# Substitutions in a nanobody against a LuxR-type protein

The target was an HTH luxR-type domain-containing protein from Bacteroidia: MKSTTDIQMSKIPGNSFNDIYTSYYKKSFFFAKSYVHNDLAAEDIASEALIKLWEKLKAEPVEEKYILPLLLTILKNKALDYLKHEEVKRSAFEVMVDWQQQELSIRMSALEACNPDEIFSEEVEKIISATLSTLSEQTRRAFILSRFENKSNKEIAEEMEISIKGVEYHISKALKVLRVTLKDYLPLFYFFFYY

The starting binder was a nanobody, numbered here sequentially rather than by an antibody scheme: QVQLVETGGGLVQAGGSLRLSCAASGRTSDIKTIAWFRQAPGTEREFVALIYDDGTPKYADSVKGRFVISRDNDKNMAYLQMNSLKSEDTAIYYCGAIDEYLLFRKVRASSFDYWGQGTQVTVSS

Modelled complex:
């Protein structure tokens, strides 16, 4: 076994910003977009979150198990700051009808309730594992390759010897089941799976 | 109860190849993940490779491109083809099994419920 002092930085996906960006940008963008409902804001939030993650990883060693919770915490806080500014801005300078204010408040409350440490728990991984075991082998394999092994639909189609549309069908089928079983963990669902 | 038995270890020169086998018996129908770990003297068990019941593999960075894991569910067998062996690959290799997919947590020996007794791999220079 390697020494504990031979540490974690070399085993983290990317020590350079480019490696961090390649690994996490897509997840960060779609997570932010699911709450802020604005592509430009989501791009800014994702980019700023990845820069902050990179600066934290440069400043001190971070164990691999804490990287995703740390990233999700940063994303949560930046998305909340954006939504709070939008609430203030619209209250001061724009007319908002009751349903618009209520909808914004629901998104802010859902995001405030997000606890990244609970979401990345062994208990939640067991729920996901049990859910995946109820899927057909083809559906499970396509989904794991796509969401956990970072393969494109074209690569998955080639590996599984099925059409690209077949891959899309399997991923969509898995997402429908996971949305139901992860109803109490929707921030995780949007972070890992909704893209 | 699940029992795991490793075979295929031995002495090999650097640059050579070995193929390890892991035979599972007992209540094997729910084994979702089979993994190989290795342990050099004075160290903890280090993750090498795993394979899910759908054939999806995952590798440690230190062995990626050199080792190939495979699985035959009908025979309850998992295999580790080790190519381009180096002296630092010298270790006791253990097969582990668990009834879970290990999706985004770090793969750790403590996550596995069942273990074989190990097989020695020695790579001479």
């Amino acid at each position: 076994m390697k020494s504990t002092t031979d540490i974690q930085m070399s085993k983290i996906p990317g020590n350079s910003f480019n490696d961090i960006y390649t690994s996490y940008y897509k997840k960060s963008f779609f997570f932010a977009k699911s709450y802020v409902h604005n592509d430009l804001a989501a791009e800014d939030i994702a980019s700023e979150a990845l820069i902050k993650l990179w600066e934290k990883l440069k400043a001190e060693p971070v164990e691999e198990k804490y990287i995703l919770p740390l990233l999700l915490t940063i994303l949560k806080n930046k998305a909340l700051d954006y939504l709070k500014h939008e609430e203030v801005k619209r209250s001061a300078f724009e007319v908002m009808v009751d349903w618009q204010q209520q909808e914004l408040s629901i998104r802010m409350s859902a995001l405030e309730a997000c606890n990244p440490d609970e979401i990345f728990s062994e208990e939640v991984e067991k729920i996901i594992s049990a859910t995946l075991s109820t899927l057909s082998e083809q559906t499970r394999r396509a989904f794991i390759l796509s969401r956990f092994e970072n393969k494109s639909n074209k690569e998955i189609a080639e590996e599984m010897e099925i059409s690209i549309k077949g891959v899309e069908y399997h991923i969509s089928k898995a997402l429908k089941v996971l949305r139901v079983t992860l109803k109490d963990y929707l921030p995780l669902f949007y972070f890992f799976f909704y893209y | 109860q699940v029992q795991l038995v490793e075979t295929g270890g031995g002495l090999v020169q650097a640059g050579g190849s070995l193929r390890l086998s892991c035979a599972a018996s007992g209540r094997t129908s729910d084994i979702k993940t089979i993994a190989w770990f290795r342990q050099a003297p004075g160290t903890e068990r280090e993750f090498v490779a795993l394979i899910y019941d759908d054939g999806t593999p995952k590798y440690a960075d230190s062995v990626k491109g050199r080792f190939v894991i495979s699985r035959d569910n009908d025979k309850n067998m998992a295999y580790l083809q080790m190519n381009s062996l180096k002296s630092e690959d010298t270790a006791i290799y253990y097969c582990g099994a668990i009834d879970e997919y290990l999706l985004f947590r770090k793969v750790r020996a403590s996550s596995f419920d069942y273990w074989g007794q190990g097989t020695q791999v020695t790579v001479s220079s």

The site was largely helical. Target residues Phe120, Ile128, Leu132, Ile144, Leu145, Phe148 and Phe192 made a hydrophobic surface, bordered by charged Glu122, Glu125, Lys126, Arg140 and Arg141. The nanobody met it with CDR2 and CDR3.

All structures and effects here were predicted, and none was measured. Each mutant was compared with its parent, the best design up to that point.

## 1. p.Tyr101Gln

The p.Tyr101Gln change seemed to hurt predicted binding. In CDR3, Tyr101 had lain against target Ser129, Leu132, Ser133 and Arg140, hydrogen-bonding to the arginine. The mutant could not be placed reliably, perhaps because glutamine lacks the ring's broad packing surface. Tyrosine stayed.

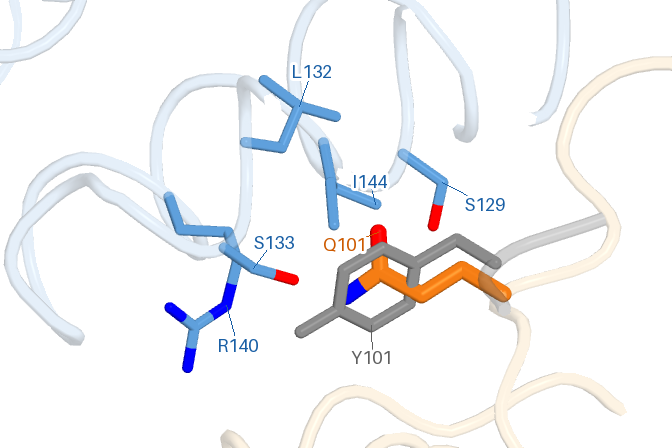
The p.Tyr101Gln site with target Ser129, Leu132, Ser133 and Arg140, showing the old side chain in gray, the new in orange and target residues in blue. The close-ups each come from a single predicted structure, whose polar contacts are dashed; the description keeps to bonds found in a majority of the models.

## 2. p.Arg108Lys

Against the target, p.Arg108Lys performed on par with the parent in the prediction. Either side chain put a positive CDR3 charge near target Lys65, so any repulsion presumably persisted. The parent was kept.

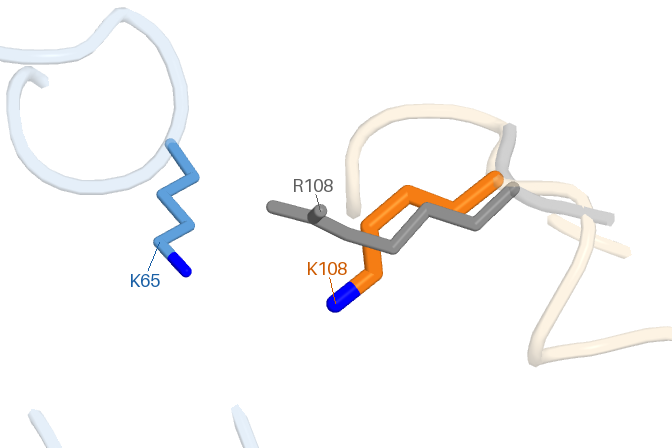
The p.Arg108Lys site with target Lys65.

## 3. p.Glu100Ala

With p.Glu100Ala, the binder was expected to bind about as tightly. Glu100 in CDR3 had formed a salt bridge with target Lys126 but sat near target Glu122, so removing its charge may have cancelled both an attraction and a repulsion. Alanine only grazed the target, and the pose shifted: binder Lys32 reached target Ser129, while CDR2 lost its Tyr52 packing and Asp54 salt bridge. Alanine was not adopted.

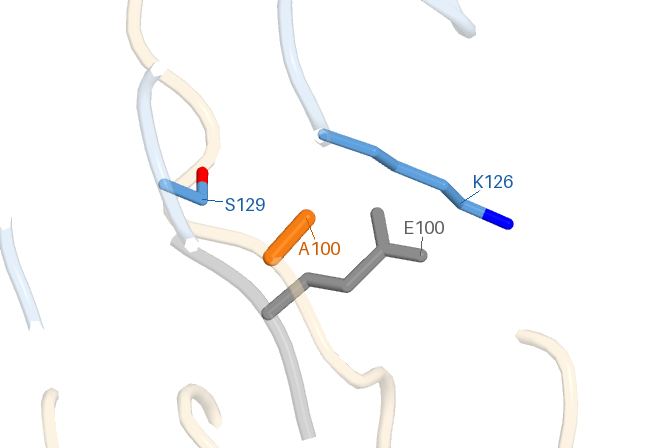
The p.Glu100Ala site with target Lys126 and Ser129.

## 4. p.Arg105Asn

The p.Arg105Asn substitution appeared to weaken modelled binding. Arg105 in CDR3 had paired with target Glu122 and Glu125. No dependable pose emerged, but short, neutral asparagine probably lacked the reach and charge for that acidic edge. Arginine stayed.

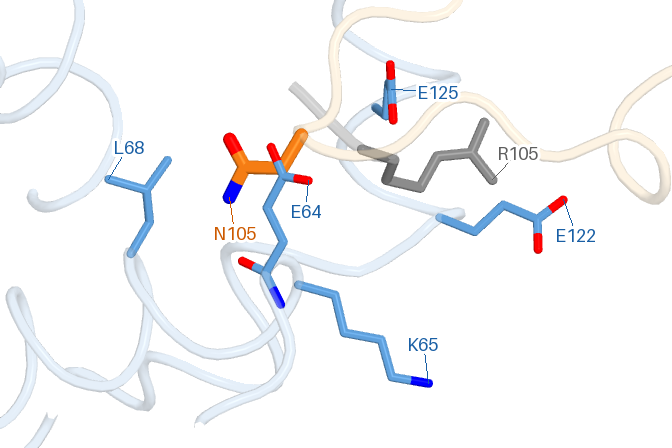
The p.Arg105Asn mutant laid onto the parent's pose, with target Glu122 and Glu125.

## 5. p.Thr56Ile/p.Ser110Glu

The p.Thr56Ile/p.Ser110Glu mutant was predicted to outperform the parent. In CDR2, Thr56 had touched only target Leu145, whereas isoleucine also reached Arg141, Ile144 and Glu149. Binder Asp54 gained a backbone hydrogen bond to target Arg141. Position 110 in CDR3 made no lasting contact either way, so added nonpolar packing at 56 was the likelier cause, though neither substitution was tested alone. Both were carried forward.

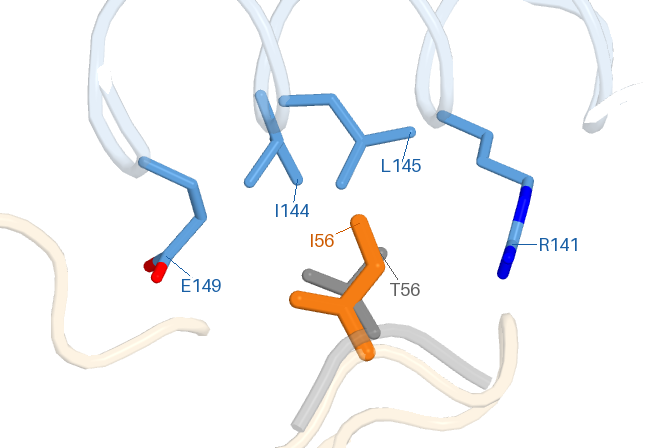
The p.Thr56Ile site with target Arg141, Ile144, Leu145 and Glu149.

## 6. p.Leu102Pro

With p.Leu102Pro, the binder was expected to bind more tightly. Both residues merely brushed target Glu125, but contacts changed elsewhere. Binder Arg105 exchanged its salt bridge to Glu125 for a hydrogen bond to the backbone of target Phe120, binder Asp54 reached target Glu137, and binder Arg108 no longer sat near target Lys65. Proline may have stiffened CDR3 in a useful shape. This mutant became the parent.

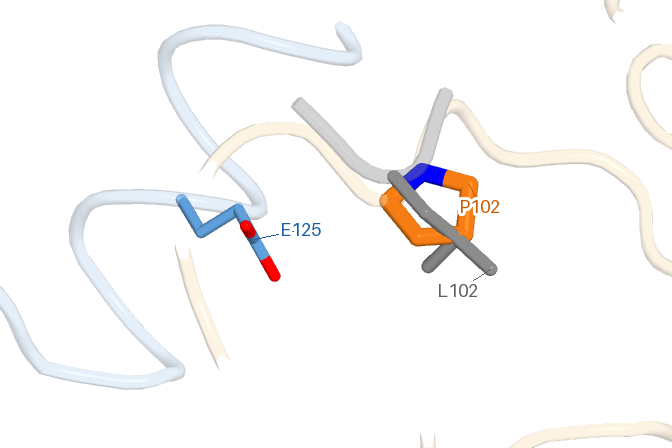
The p.Leu102Pro site with target Glu125.

## 7. p.Ile56Val/p.Phe104Leu

The p.Ile56Val/p.Phe104Leu change seemed to hurt predicted binding badly. Phe104 in CDR3 had rested against target Phe120, Glu125 and Phe148, and binder Ile56 against the patch around target Leu145. Both substitutions trimmed hydrophobic side chains, and either could have explained the lack of a convincing pose. Neither was kept.

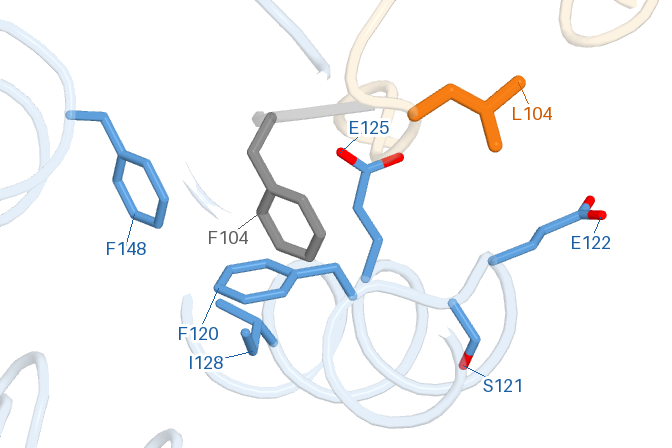
The p.Phe104Leu substitution laid onto the parent's pose, with target Phe120, Glu125 and Phe148.

## 8. p.Arg105Pro/p.Arg108Glu

Against the target, p.Arg105Pro/p.Arg108Glu was computed to perform far worse than the parent, and was dropped. Binder Arg105 had run along target Ser121, Glu122 and Glu125, with a backbone hydrogen bond to the last. Proline cannot donate such a bond, while binder Arg108 had no stable contact to lose. That pointed toward proline, although the paired change and an uncertain pose left the cause open.

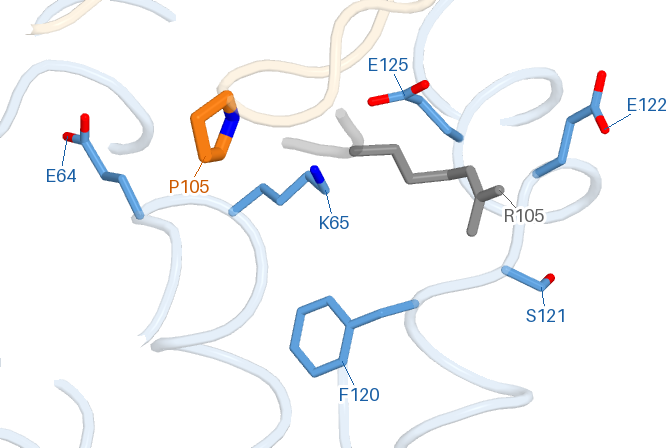
The p.Arg105Pro substitution laid onto the parent's pose, with target Phe120, Ser121, Glu122 and Glu125.

## 9. p.Ile56Asn/p.Pro102Val

With p.Ile56Asn/p.Pro102Val, the binder was expected to bind much less tightly. It found no reliable placement. Polar asparagine may have suited target Ile144 and Leu145 poorly, and valine may have loosened CDR3, but the effects could not be separated. The parent stood.

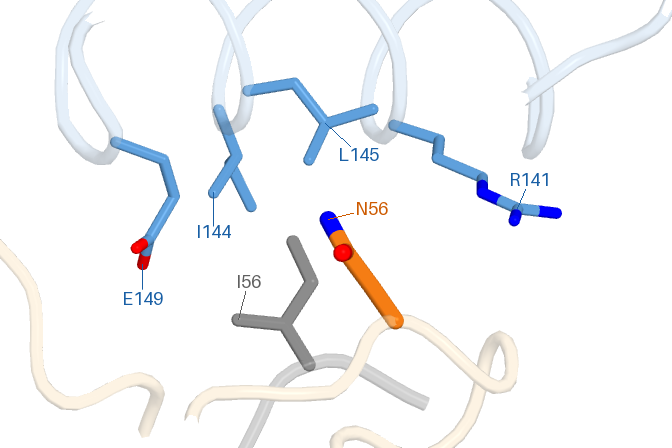
The p.Ile56Asn site with target Arg141, Ile144, Leu145 and Glu149.

## 10. p.Asp54Phe

The p.Asp54Phe change seemed to do little to predicted binding. The new CDR2 ring spread over target Glu137, Arg140, Arg141 and Ile144. However, the salt bridges from binder Asp53 and Asp54 to Arg140 disappeared, as did packing by binder Lys32 and Tyr52. Gains and losses apparently balanced, and aspartate stayed.

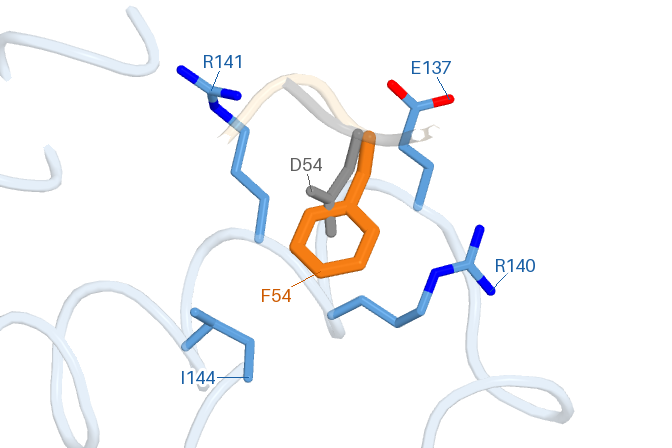
The p.Asp54Phe site with target Glu137, Arg140, Arg141 and Ile144.

## 11. p.Phe104Val

The p.Phe104Val mutant fared far worse than the parent in the prediction. This substitution alone left the binder without a credible pose, and it was discarded. Short, branched valine probably could not span target Phe120 and Phe148 as the ring had.

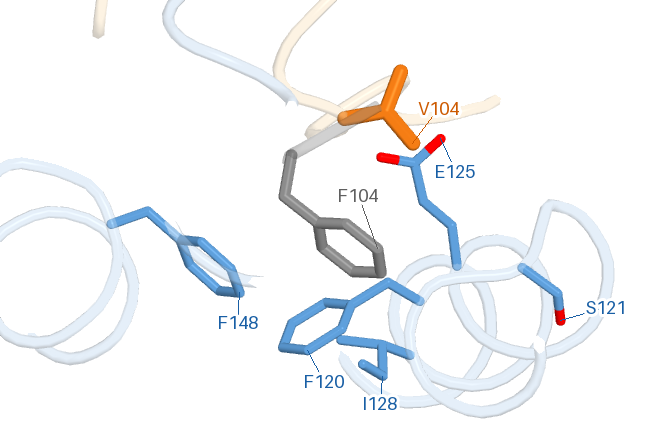
The p.Phe104Val mutant laid onto the parent's pose, with target Phe120, Ile128 and Phe148.

## 12. p.Asp53Gly/p.Phe104Val

With p.Asp53Gly/p.Phe104Val, much weaker binding was expected. Glycine removed a CDR2 carboxylate that had paired with target Arg140, and the pose was again unresolved. Since valine at binder position 104 had been so damaging alone, this said little about glycine. Neither was retained.

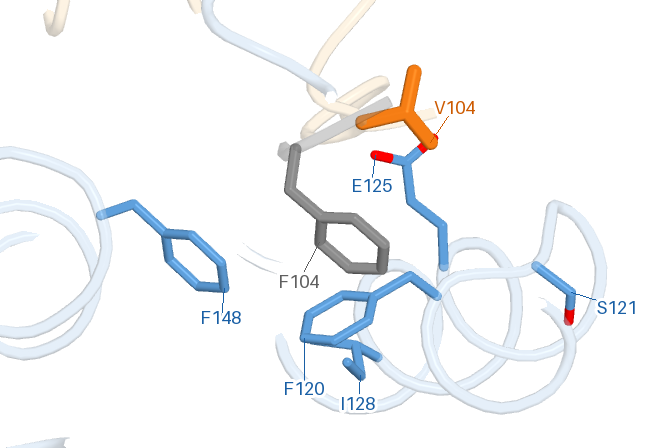
The p.Phe104Val substitution laid onto the parent's pose, with target Phe120, Glu125 and Phe148.

## 13. p.Phe104Leu

The p.Phe104Leu change appeared to damage modelled binding severely. Even with binder Ile56 intact, leucine gave no trustworthy pose. Hydrophobicity alone thus seemed insufficient beside target Phe120 and Phe148, which probably favored a large, flat aromatic partner. Phenylalanine stayed.

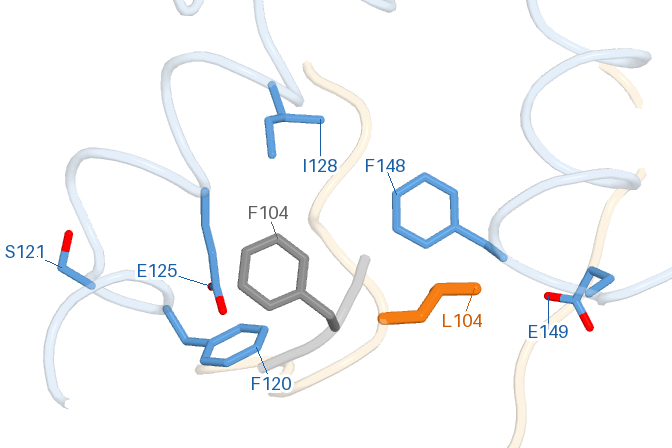
The p.Phe104Leu site with target Phe120, Ile128 and Phe148.

## 14. p.Asp53Glu/p.Asp54Ala

Against the target, p.Asp53Glu/p.Asp54Ala was predicted to perform worse than the parent. Binder Glu53 preserved its salt bridge to target Arg140. Alanine at 54 still touched target Arg141 but gave up the Arg140 bridge and Glu137 packing. Unlike phenylalanine, it offered little surface in return, a plausible explanation, though Glu53 may have contributed. The pair was dropped.

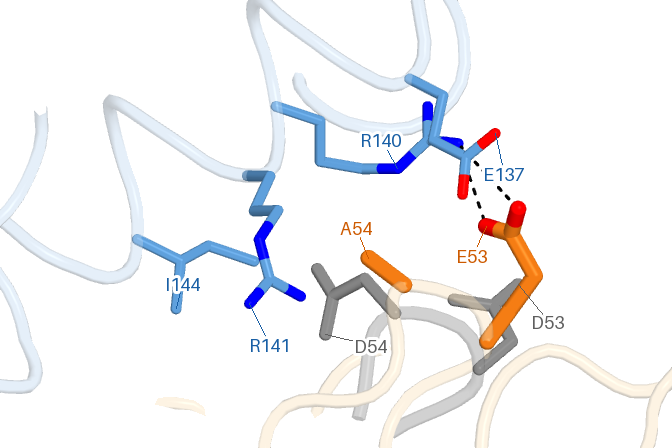
The p.Asp53Glu/p.Asp54Ala sites with target Glu137, Arg140, Arg141 and Ile144.

## 15. p.Arg105His/p.Lys106Glu

With p.Arg105His/p.Lys106Glu, the binder was expected to bind far less tightly. No clear pose emerged. Histidine probably could not reproduce arginine's reach to the backbone of target Phe120. Binder Lys106 had no persistent contact, but reversing its charge in a loop facing target glutamates may also have hurt. The parent was kept.

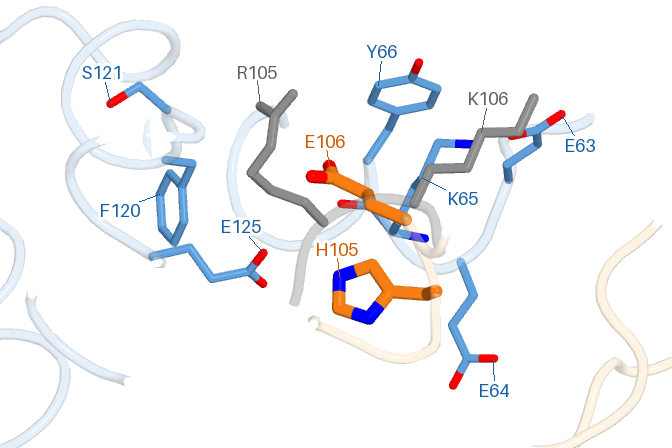
The p.Arg105His/p.Lys106Glu mutant laid onto the parent's pose, with target Glu64, Phe120, Ser121 and Glu125.

## 16. p.Glu100Tyr

The p.Glu100Tyr change seemed to help predicted binding. Tyrosine replaced the salt bridge to target Lys126 with packing, plausibly of its ring along the lysine chain. Binder Tyr101 lost contact with target Leu132 and Ser133, and binder Lys32 with Ser133, so the contacts did not fully explain the gain. This mutant became the parent.

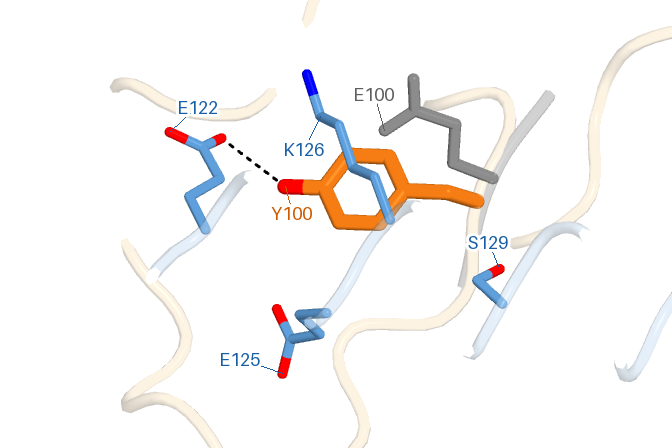
The p.Glu100Tyr site with target Glu122, Glu125, Lys126 and Ser129.

## 17. p.Leu103Ile

The p.Leu103Ile mutant was computed to perform worse than the parent. This CDR3 residue kept its contacts with target Ile128 and Phe148 and its backbone hydrogen bond to Glu125, but traded packing on Leu132 and Ile144 for Glu125 and Phe192. Although binder Tyr101 regained target Leu132, branching nearer the backbone apparently fitted less well. Leucine stayed.

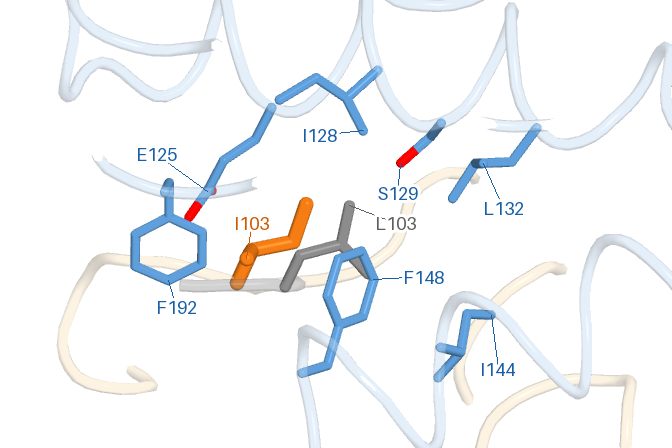
The p.Leu103Ile site with target Ile128, Leu132, Ile144, Phe148 and Phe192.

## What the predictions favored

The best design carried p.Thr56Ile/p.Glu100Tyr/p.Leu102Pro/p.Ser110Glu: QVQLVETGGGLVQAGGSLRLSCAASGRTSDIKTIAWFRQAPGTEREFVALIYDDGIPKYADSVKGRFVISRDNDKNMAYLQMNSLKSEDTAIYYCGAIDYYPLFRKVRAESFDYWGQGTQVTVSS

It was predicted to be far better than the starting nanobody, with moderate confidence in its interface.

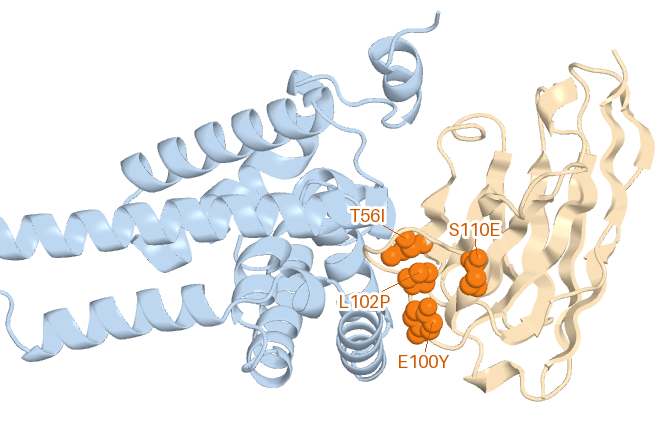
The final complex, with the target in pale blue, the binder in pale orange and side chains that differ from the start as orange spheres.

The predictions favored a CDR3 with Leu103 and aromatic Phe104 on the target's hydrophobic surface, Tyr101 reaching target Arg140, and long, basic Arg105 along the acidic edge, its backbone bonded to target Glu125. They also preferred proline at binder position 102 and tyrosine at 100, against target Lys126.

In CDR2 they favored acidic residues facing target Arg140, although phenylalanine was tolerated at 54, and probably a hydrophobic isoleucine at 56 beside target Ile144 and Leu145. The clearest things to avoid in the binder were smaller aliphatic residues at 104, shorter replacements for Arg105, glutamine at 101 and isoleucine at 103.